# Sequence changes in a minibinder against the acetylase RimI

The target is the ribosomal protein S18 acetylase RimI from Rhodobacterales; the sequence used may be one domain of it.

Target sequence: MIIRAGLPASDRDAAATLYWQAFGQKLARVMGPDAKALRYIIRVMRTDHVIAAHANDGTLLGVVGFKSHDGAFVDGTFHDLRAIYGRAGALWRAALLSLLERDIDNARFLLDGLCVAPTARGQGIGTALLDAICTEARTRGYAKVRLDVIDTNPRARALYTRYGFRATNTQTIGPLSYIFGFTSSTTMVKTL

Starting binder, 88 residues: HMSEKEKKREKLVKKPDKELFELMGNAAYKVLKSTDDDVVDELVEVFRMFFKFIFNALDVSEEEADKMFDKNKEDLKKKLERIKKELQ

Modelled complex:
């Protein structure tokens, strides 16, 4: 297993597939159908805001994306949505994404997209990616790493807790739960 | 006693403009900031669609949800036009 900062251009499709597998259930009602969601992710992906794990044969095993003051792994605009979904489709999707969006303090490094291939799970790849992203955050001068986990993903929450993240705040989304299919999101923080 | 769904329905039916329209206003700011296109009228209708979807899940008829939305439509539109001017 080889861990590297960044993502080769040849891996964009594979990384988008892993990202959608990890986040598609949260975003399926907003970004579906799958084919369009994958095209969007490929379009807006920033390969300088991701850390990748490869097998020795070059197979992509997992990725972890992040946000910093310089950008984000999945970093799109209304123009990008319009290019994939058309004007009307972009508008209602942007509105829904904006209803979920949180203002993030620039003092924090945000983990965004820890994704391990199903066939590679149980091999410590998630922990290795978490080690690498914490090192990346320290190198960039951050004191803390933040992430959000939805209530319908207790396995991810358990992994982050074992790794040393601690819950700091839980926000319910109220009536929006009828649209999105989850009820709350918990912010977890690790001090570096 | 009342279920969590019944409590949510009762709260939303009594004061739908406070909770949902505040959320809509915050989302509208972000959408209007993200594009130069004039989308106010379309965005109002997008929020009507979301409002009706939420209230349909709470067993409020489409017609009743439209009436509830219409009571607040002009206030929402005025807010969106003000946001658009501030961003120019």
């Amino acid at each position: 297993m080889i861990i590297r900062a960044g993502l080769p251009a040849s891996d964009r499709d594979a990384a988008a597939t892993l990202y959608w597998q990890a986040f598609g259930q949260k975003l399926a009602r907003v970004m579906g159908p799958d084919a369009k969601a994958l095209r969007y992710i490929i379009r807006v992906m920033r390969t300088d805001h991701v850390i990748a794990a490869h097998a020795n044969d070059g197979t992509l095993l997992g990725v972890v994306g992040f946000k910093s003051h310089d950008g984000a792994f999945v970093d799109g605009t209304f123009h990008d949505l319009r290019a994939i979904y058309g004007r009307a489709g972009a508008l209602w999707r942007a509105a829904l994404l904006s209803l979920l969006e949180r203002d993030i303090d620039n003092a924090r490094f945000l983990l965004d997209g820890l994704c391990v291939a199903p066939t590679a799970r149980g091999q410590g790849i998630g922990t290795a990616l978490l080690d690498a992203i914490c090192t990346e955050a320290r190198t960039r001068g951050y004191a803390k790493v933040r992430l959000d986990v939805i209530d319908t993903n207790p396995r991810a929450r358990a992994l982050y807790t074992r790794y040393g993240f601690r819950a700091t705040n839980t926000q319910t989304i109220g009536p929006l739960s009828y649209i999105f299919g989850f009820t709350s999101s918990t912010t977890m923080v690790k001090t570096l | 006693h009342m279920s969590e769904k019944e409590k949510k329905r009762e709260k939303l039916v009594k004061k739908p403009d406070k909770e949902l329209f505040e959320l809509m206003g915050n989302a509208a700011y972000k959408v209007l900031k993200s594009t130069d296109d004039d989308v106010v009228d379309e965005l109002v209708e997008v929020f009507r669609m979301f409002f009706k979807f939420i209230f349909n899940a709470l067993d409020v008829s489409e017609e009743e949800a439209d009436k509830m939305f219409d009571k607040n439509k002009e206030d929402l539109k005025k807010k969106l036009e003000r946001i658009k001017k501030e961003l120019q």

The structures described here are computed models, and the binding outcomes were likewise estimated from predicted interfaces; none of this has been measured.

1. The first variant carried one substitution, F50H, in helix 3 of the binder. In the starting design, which served as the first reference, F50 packed against W92, A95, L96, L99 and I179 of the target. The change is predicted to be strongly deleterious, so the starting design remained the reference. H50 still reached W92, L96 and I179 but lost A95 and L99. A likely reason is that histidine is smaller and more polar than phenylalanine, and so fills a greasy site less well.

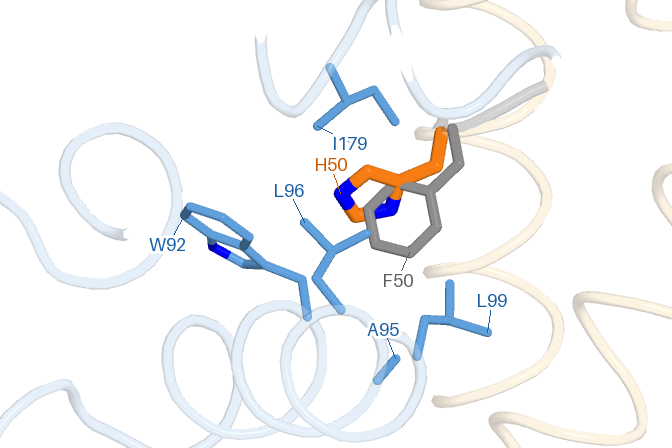
Close-up of F50H with target residues W92, A95, L96, L99 and I179; the old side chain is gray, the new one orange and the target's residues blue. Dashes in these pictures mark polar contacts in a single prediction; the text goes by what most predictions agree on, which may be fewer bonds.

2. The next variant was A57D, also in helix 3. A57 sat against the target's Y178, a small nonpolar side chain beside an aromatic one. This substitution is expected to reduce affinity greatly, and it was not kept. In the model D57 made only marginal contact with Y178. Aspartate brings a negative charge to a spot where alanine had offered a neutral surface, which probably costs more than any contact it could make.

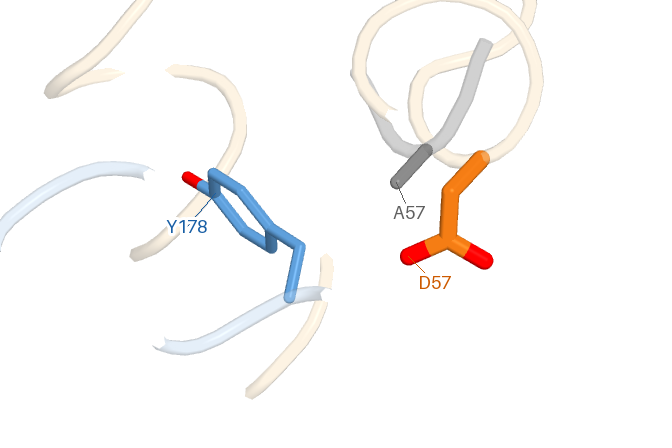
Close-up of A57D with target residue Y178.

3. Four substitutions were then made together: L20V, E42R, F47L and F50Y. In the reference, L20 in helix 2 lay on the target's P175. In helix 3, E42 formed a salt bridge with R87 and packed on L91, F47 touched A95, and F50 filled its site among W92, A95, L96, L99 and I179. The combination scores far below the reference, which stayed unchanged. The model gave no reliable placement for this binder, so its new contacts cannot be described. E42R is a plausible contributor, since it would set a positive charge near the target's R87 in place of a negative one, but the four effects cannot be separated.

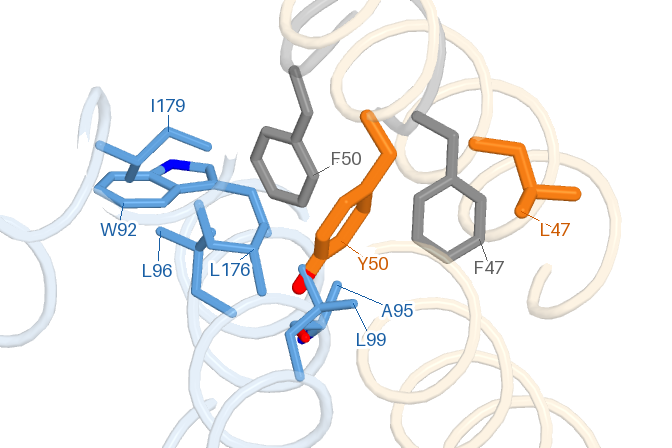
Close-up of F50Y and F47L, with the variant laid onto the earlier design's pose and target residues W92, A95, L96, L99, L176 and I179 drawn.

4. F47Y came next, alone. F47 packed on A95 of the target, and tyrosine keeps the aromatic ring while adding a hydroxyl group. The variant is predicted to be deleterious, though less severely than those before it, and F47 was retained. Y47 hardly contacted A95 in the model. The added polar group may simply be a poor match for a small nonpolar neighbor.

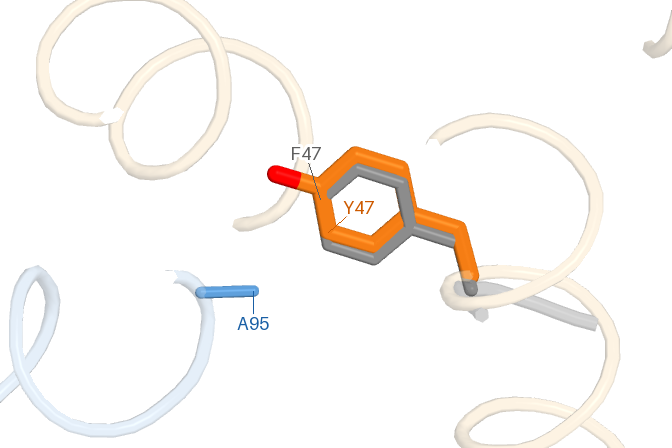
Close-up of F47Y with target residue A95.

5. Another set of four followed: A27N and V31I in helix 2, with F50M and L58Y in helix 3. A27 had packed on S98 and L99, V31 on A94 and A95, F50 on its five-residue site, and L58 on Y178. Together these substitutions are expected to reduce affinity greatly, and none was carried forward. Again the binder's position could not be modelled with confidence, so there are no new contacts to interpret. A27N puts a polar side chain where a small nonpolar one had been, and F50M removes an aromatic ring, but either, both or neither could be responsible.

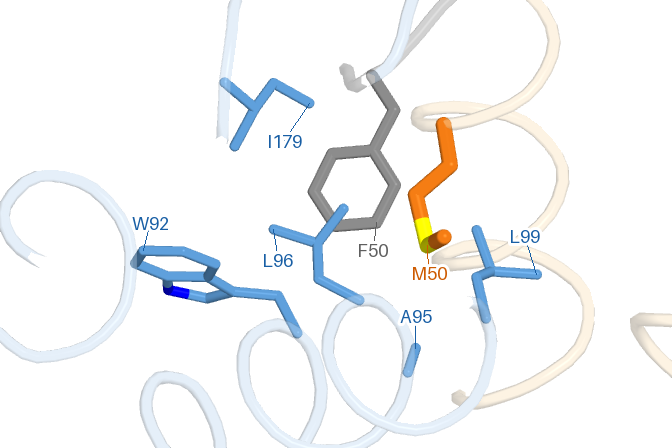
Close-up of F50M with target residues W92, A95, L96, L99 and I179.

6. I54D changed a single residue of helix 3. I54 rested on P175 and I179 of the target, a thoroughly nonpolar pairing. The variant scores far below the reference, and I54 stayed. No dependable binding pose emerged for it. As the only change, I54D can be held responsible within the prediction, and the likely cause is a charged side chain replacing a greasy one against nonpolar partners.

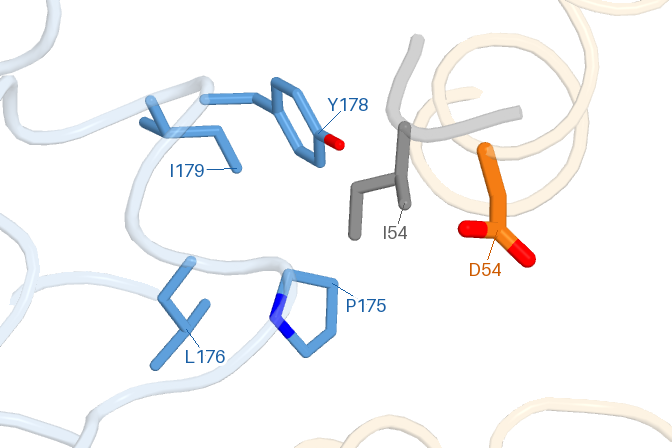
Close-up of I54D with target residues P175, L176, Y178 and I179.

7. L58F exchanged one nonpolar side chain for a larger, aromatic one. L58, in helix 3, packed on Y178 of the target. The substitution is predicted to be deleterious, by a plain margin, and the reference kept its leucine. F58 still packed on Y178, so the local contact survived. What disappeared lay elsewhere: L12 and E19 no longer touched P175, and L23 no longer touched L176. The extra bulk of phenylalanine may have shifted the binder slightly, at the expense of these contacts.

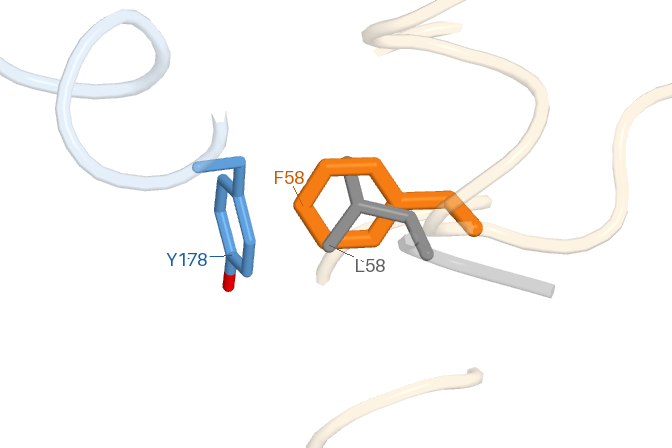
Close-up of L58F with target residue Y178.

8. The following variant combined L20R, V31T, D37I and F50M. L20 had packed on P175, V31 on A94 and A95, and F50 on W92, A95, L96, L99 and I179. D37, in the loop before helix 3, had formed salt bridges with R82 and R87. This combination is expected to reduce affinity greatly and was set aside. Its pose was too uncertain to read contacts from. D37I would remove the negative charge facing two arginines, a reasonable suspect, but the set does not show which change mattered most.

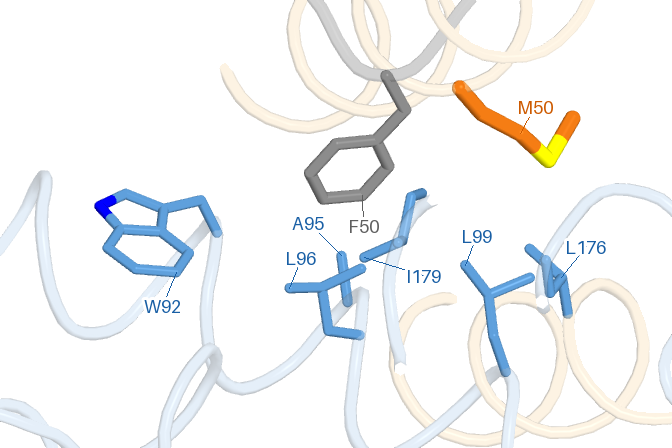
Close-up of F50M, with the variant laid onto the earlier design's pose and target residues W92, A95, L96, L99, L176 and I179 drawn.

9. Position 58 was changed again, this time as L58M. The leucine it replaced packed on Y178. The variant scores above the reference, and L58M became part of the new reference. M58 kept the contact with Y178, while L12 lost P175, E42 lost its packing on L91 and M49 lost W92. The contact list therefore shortened and does not explain the predicted gain. Methionine's flexible, nonpolar side chain may fit against the tyrosine a little better than leucine's, but that is only an inference.

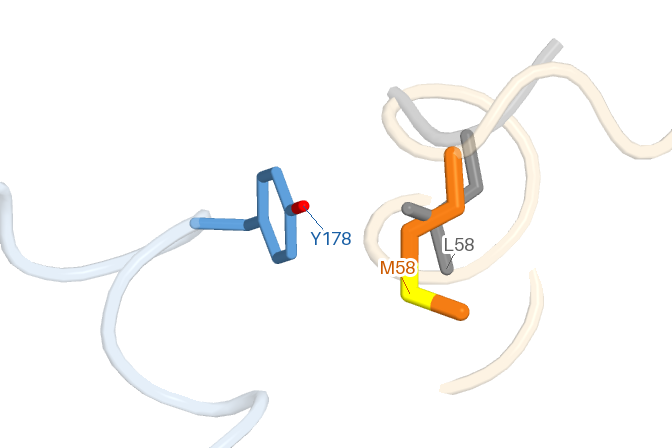
Close-up of L58M with target residue Y178.

10. D37E lengthened the acidic side chain in the loop without altering its charge. D37 formed salt bridges with R82 and R87. The substitution is predicted to be neutral, and the reference kept D37. E37 paired with the same two arginines, which fits the idea that the negative charge matters more here than the exact length of the side chain.

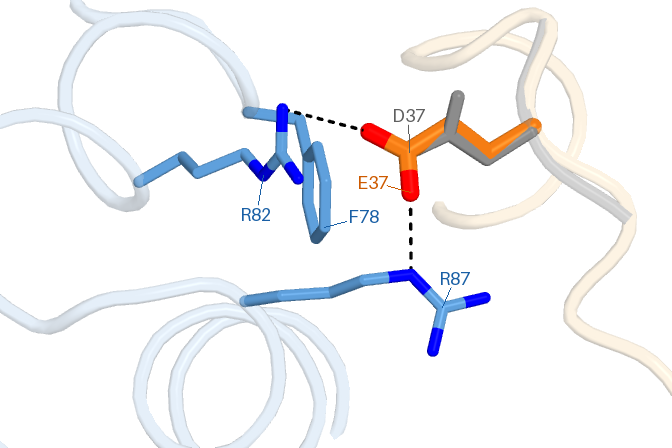
Close-up of D37E with target residues F78, R82 and R87.

11. L80M lay in helix 4, away from the interface, where L80 had no steady contact with the target. The variant is predicted to be beneficial, and L80M joined L58M in the reference. M80 did not touch the target either. The one new contact was P16 on P175, at a distance from the edit, so any benefit would have to be indirect, and the contacts leave its cause open.

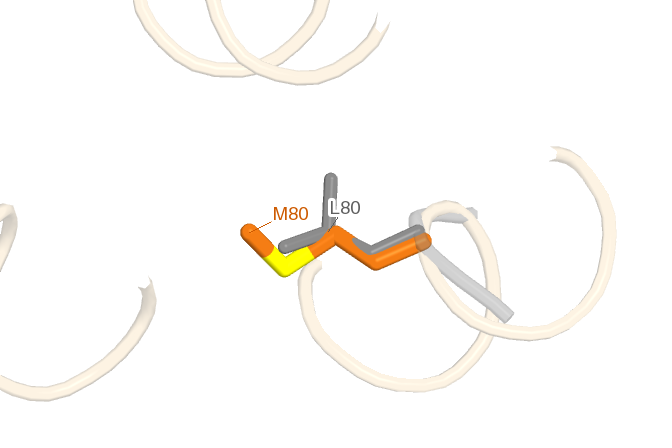
Close-up of L80M, with no target residue close enough to be drawn.

12. E19Y replaced an acidic residue of helix 2 with an aromatic one. E19 packed on P175. The outcome was level with the reference, so E19 stayed. Y19 did form new interactions: hydrogen bonds to R102 and to the backbone of I173, and packing on I173 and P175. I54, meanwhile, lost its contact with Y178. More contacts did not bring a predicted gain, and the contact list does not settle why.

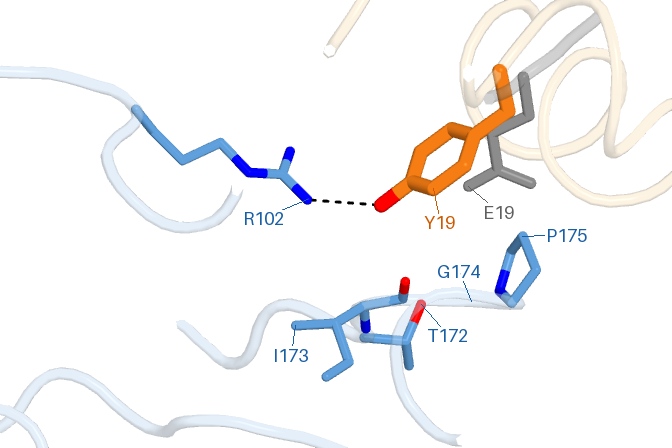
Close-up of E19Y with target residues R102, T172, I173, G174 and P175.

13. Four substitutions arrived together: E4K in helix 1, L23R and K30R in helix 2, and T35V in the loop after it. E4 had no steady contact with the target. L23 packed on L176, K30 packed on S98 and E101 and hydrogen-bonded to the backbone of E101, and T35 packed on F78. The set is expected to enhance affinity, and all four changes entered the reference. R23 hydrogen-bonded to the backbone of L99 and T172 while packing on I173 and L176. R30 formed salt bridges with E101 and D103 and hydrogen-bonded to the backbone of S98. V35 stayed on F78, and K4 touched nothing. Some contacts were lost: V31 with A94, D37 with R82, and the backbone hydrogen bond from D38 to R87. The new arginine interactions with acidic and polar groups are a likely source of the gain, though no single change can be credited.

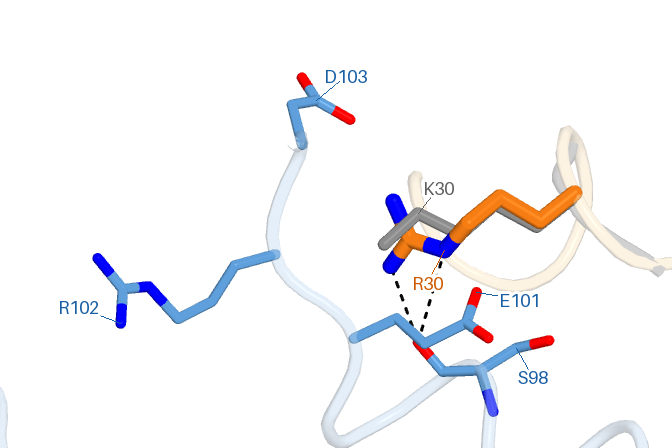
Close-up of K30R with target residues S98, E101, R102 and D103.

14. The next set was R23M, D37E, F50M and I54F. In the current reference, R23 made the hydrogen bonds just described, D37 held a salt bridge with R87, F50 packed on W92, A95, L96 and L99, and I54 packed on P175 and I179. The combination is predicted to be strongly deleterious, and the reference was unchanged. M23 only grazed L99 and had no hydrogen bonds. M50 lost W92, and F54 kept P175 but lost I179. E37 bridged both R82 and R87, yet this did not rescue the design. P16, E19 and L20 also came away from P175. Loss of the polar contacts at 23 and of the aromatic ring at 50 may both have contributed, but they were not tested apart.

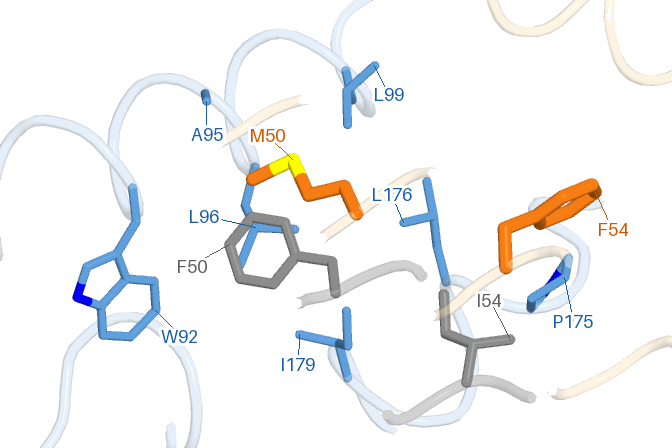
Close-up of F50M and I54F with target residues W92, A95, L96, L99, P175, L176 and I179.

15. E19Y was tried once more, now alongside R23 and the other adopted changes. E19 still packed on P175. The variant is again predicted to be neutral, and E19 remained. Y19 hydrogen-bonded to the backbone of I173 and packed on I173, P175 and L176. At the same time R23 lost its hydrogen bond to the backbone of T172 and its packing on I173 and L176, though it gained L99. The tyrosine appears to take over surface that R23 had been using, which would explain an even balance.

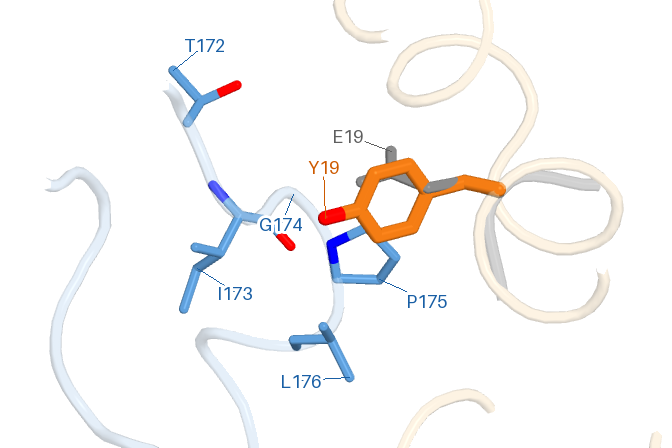
Close-up of E19Y with target residues T172, I173, G174, P175 and L176.

16. E19D shortened the same side chain while preserving its charge. E19 packed on P175. This change, too, is predicted to be neutral, and it was not adopted. D19 kept the contact with P175, and R23 exchanged a hydrogen bond to the backbone of L99 for one to the backbone of I173. With charge and main contact both retained, little difference would be expected.

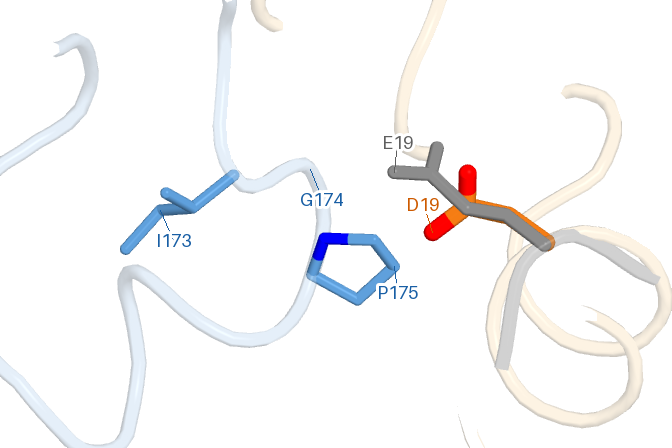
Close-up of E19D with target residues I173, G174 and P175.

The best design overall was the variant from paragraph 13, which carries E4K, L23R, K30R, T35V, L58M and L80M. It scores far above the starting design.

Final binder: HMSKKEKKREKLVKKPDKELFERMGNAAYRVLKSVDDDVVDELVEVFRMFFKFIFNAMDVSEEEADKMFDKNKEDLKKKMERIKKELQ

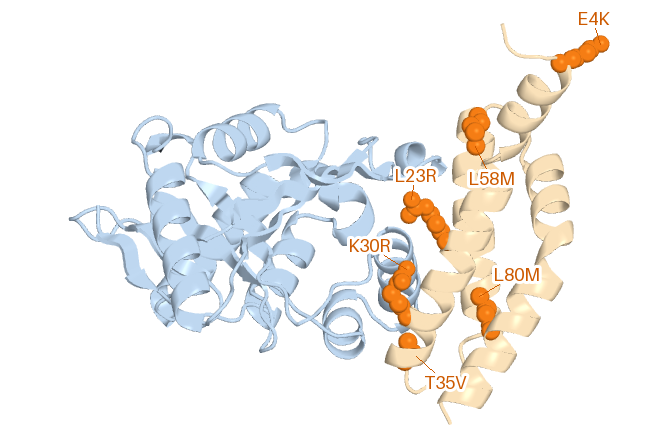
The whole final complex, with the target in pale blue, the binder in pale orange and the side chains that differ from the start as orange spheres.

What this target wants, as far as the predictions go, is a nonpolar face on binder helix 3 with charged residues around it. Position 50 lies at the center, against W92, A95, L96 and L99. Phenylalanine is favored there: histidine alone was strongly unfavorable, while tyrosine and methionine appeared only in poor combinations and are less certain. Position 54 needs a nonpolar side chain against P175 and I179, and isoleucine is the safe choice. Position 57 favors small, uncharged alanine beside Y178. At 58, methionine is preferred over leucine, and phenylalanine is disfavored. Phenylalanine at 47 is preferred over tyrosine.

Around this face, charge should complement the target. An acid at 37 suits R87 and sometimes R82, with aspartate and glutamate equivalent when exchanged alone, and E42 also pairs with R87. Arginines at 23 and 30 appear well suited to the exposed backbone near L99 and T172 and to the acids E101 and D103, although they were adopted together with other changes. Position 19 is tolerant, accepting glutamate, aspartate or tyrosine. The clearest thing to avoid is an acidic side chain facing the nonpolar surface formed by P175, Y178 and I179. Extra contacts alone are no guarantee of a better prediction.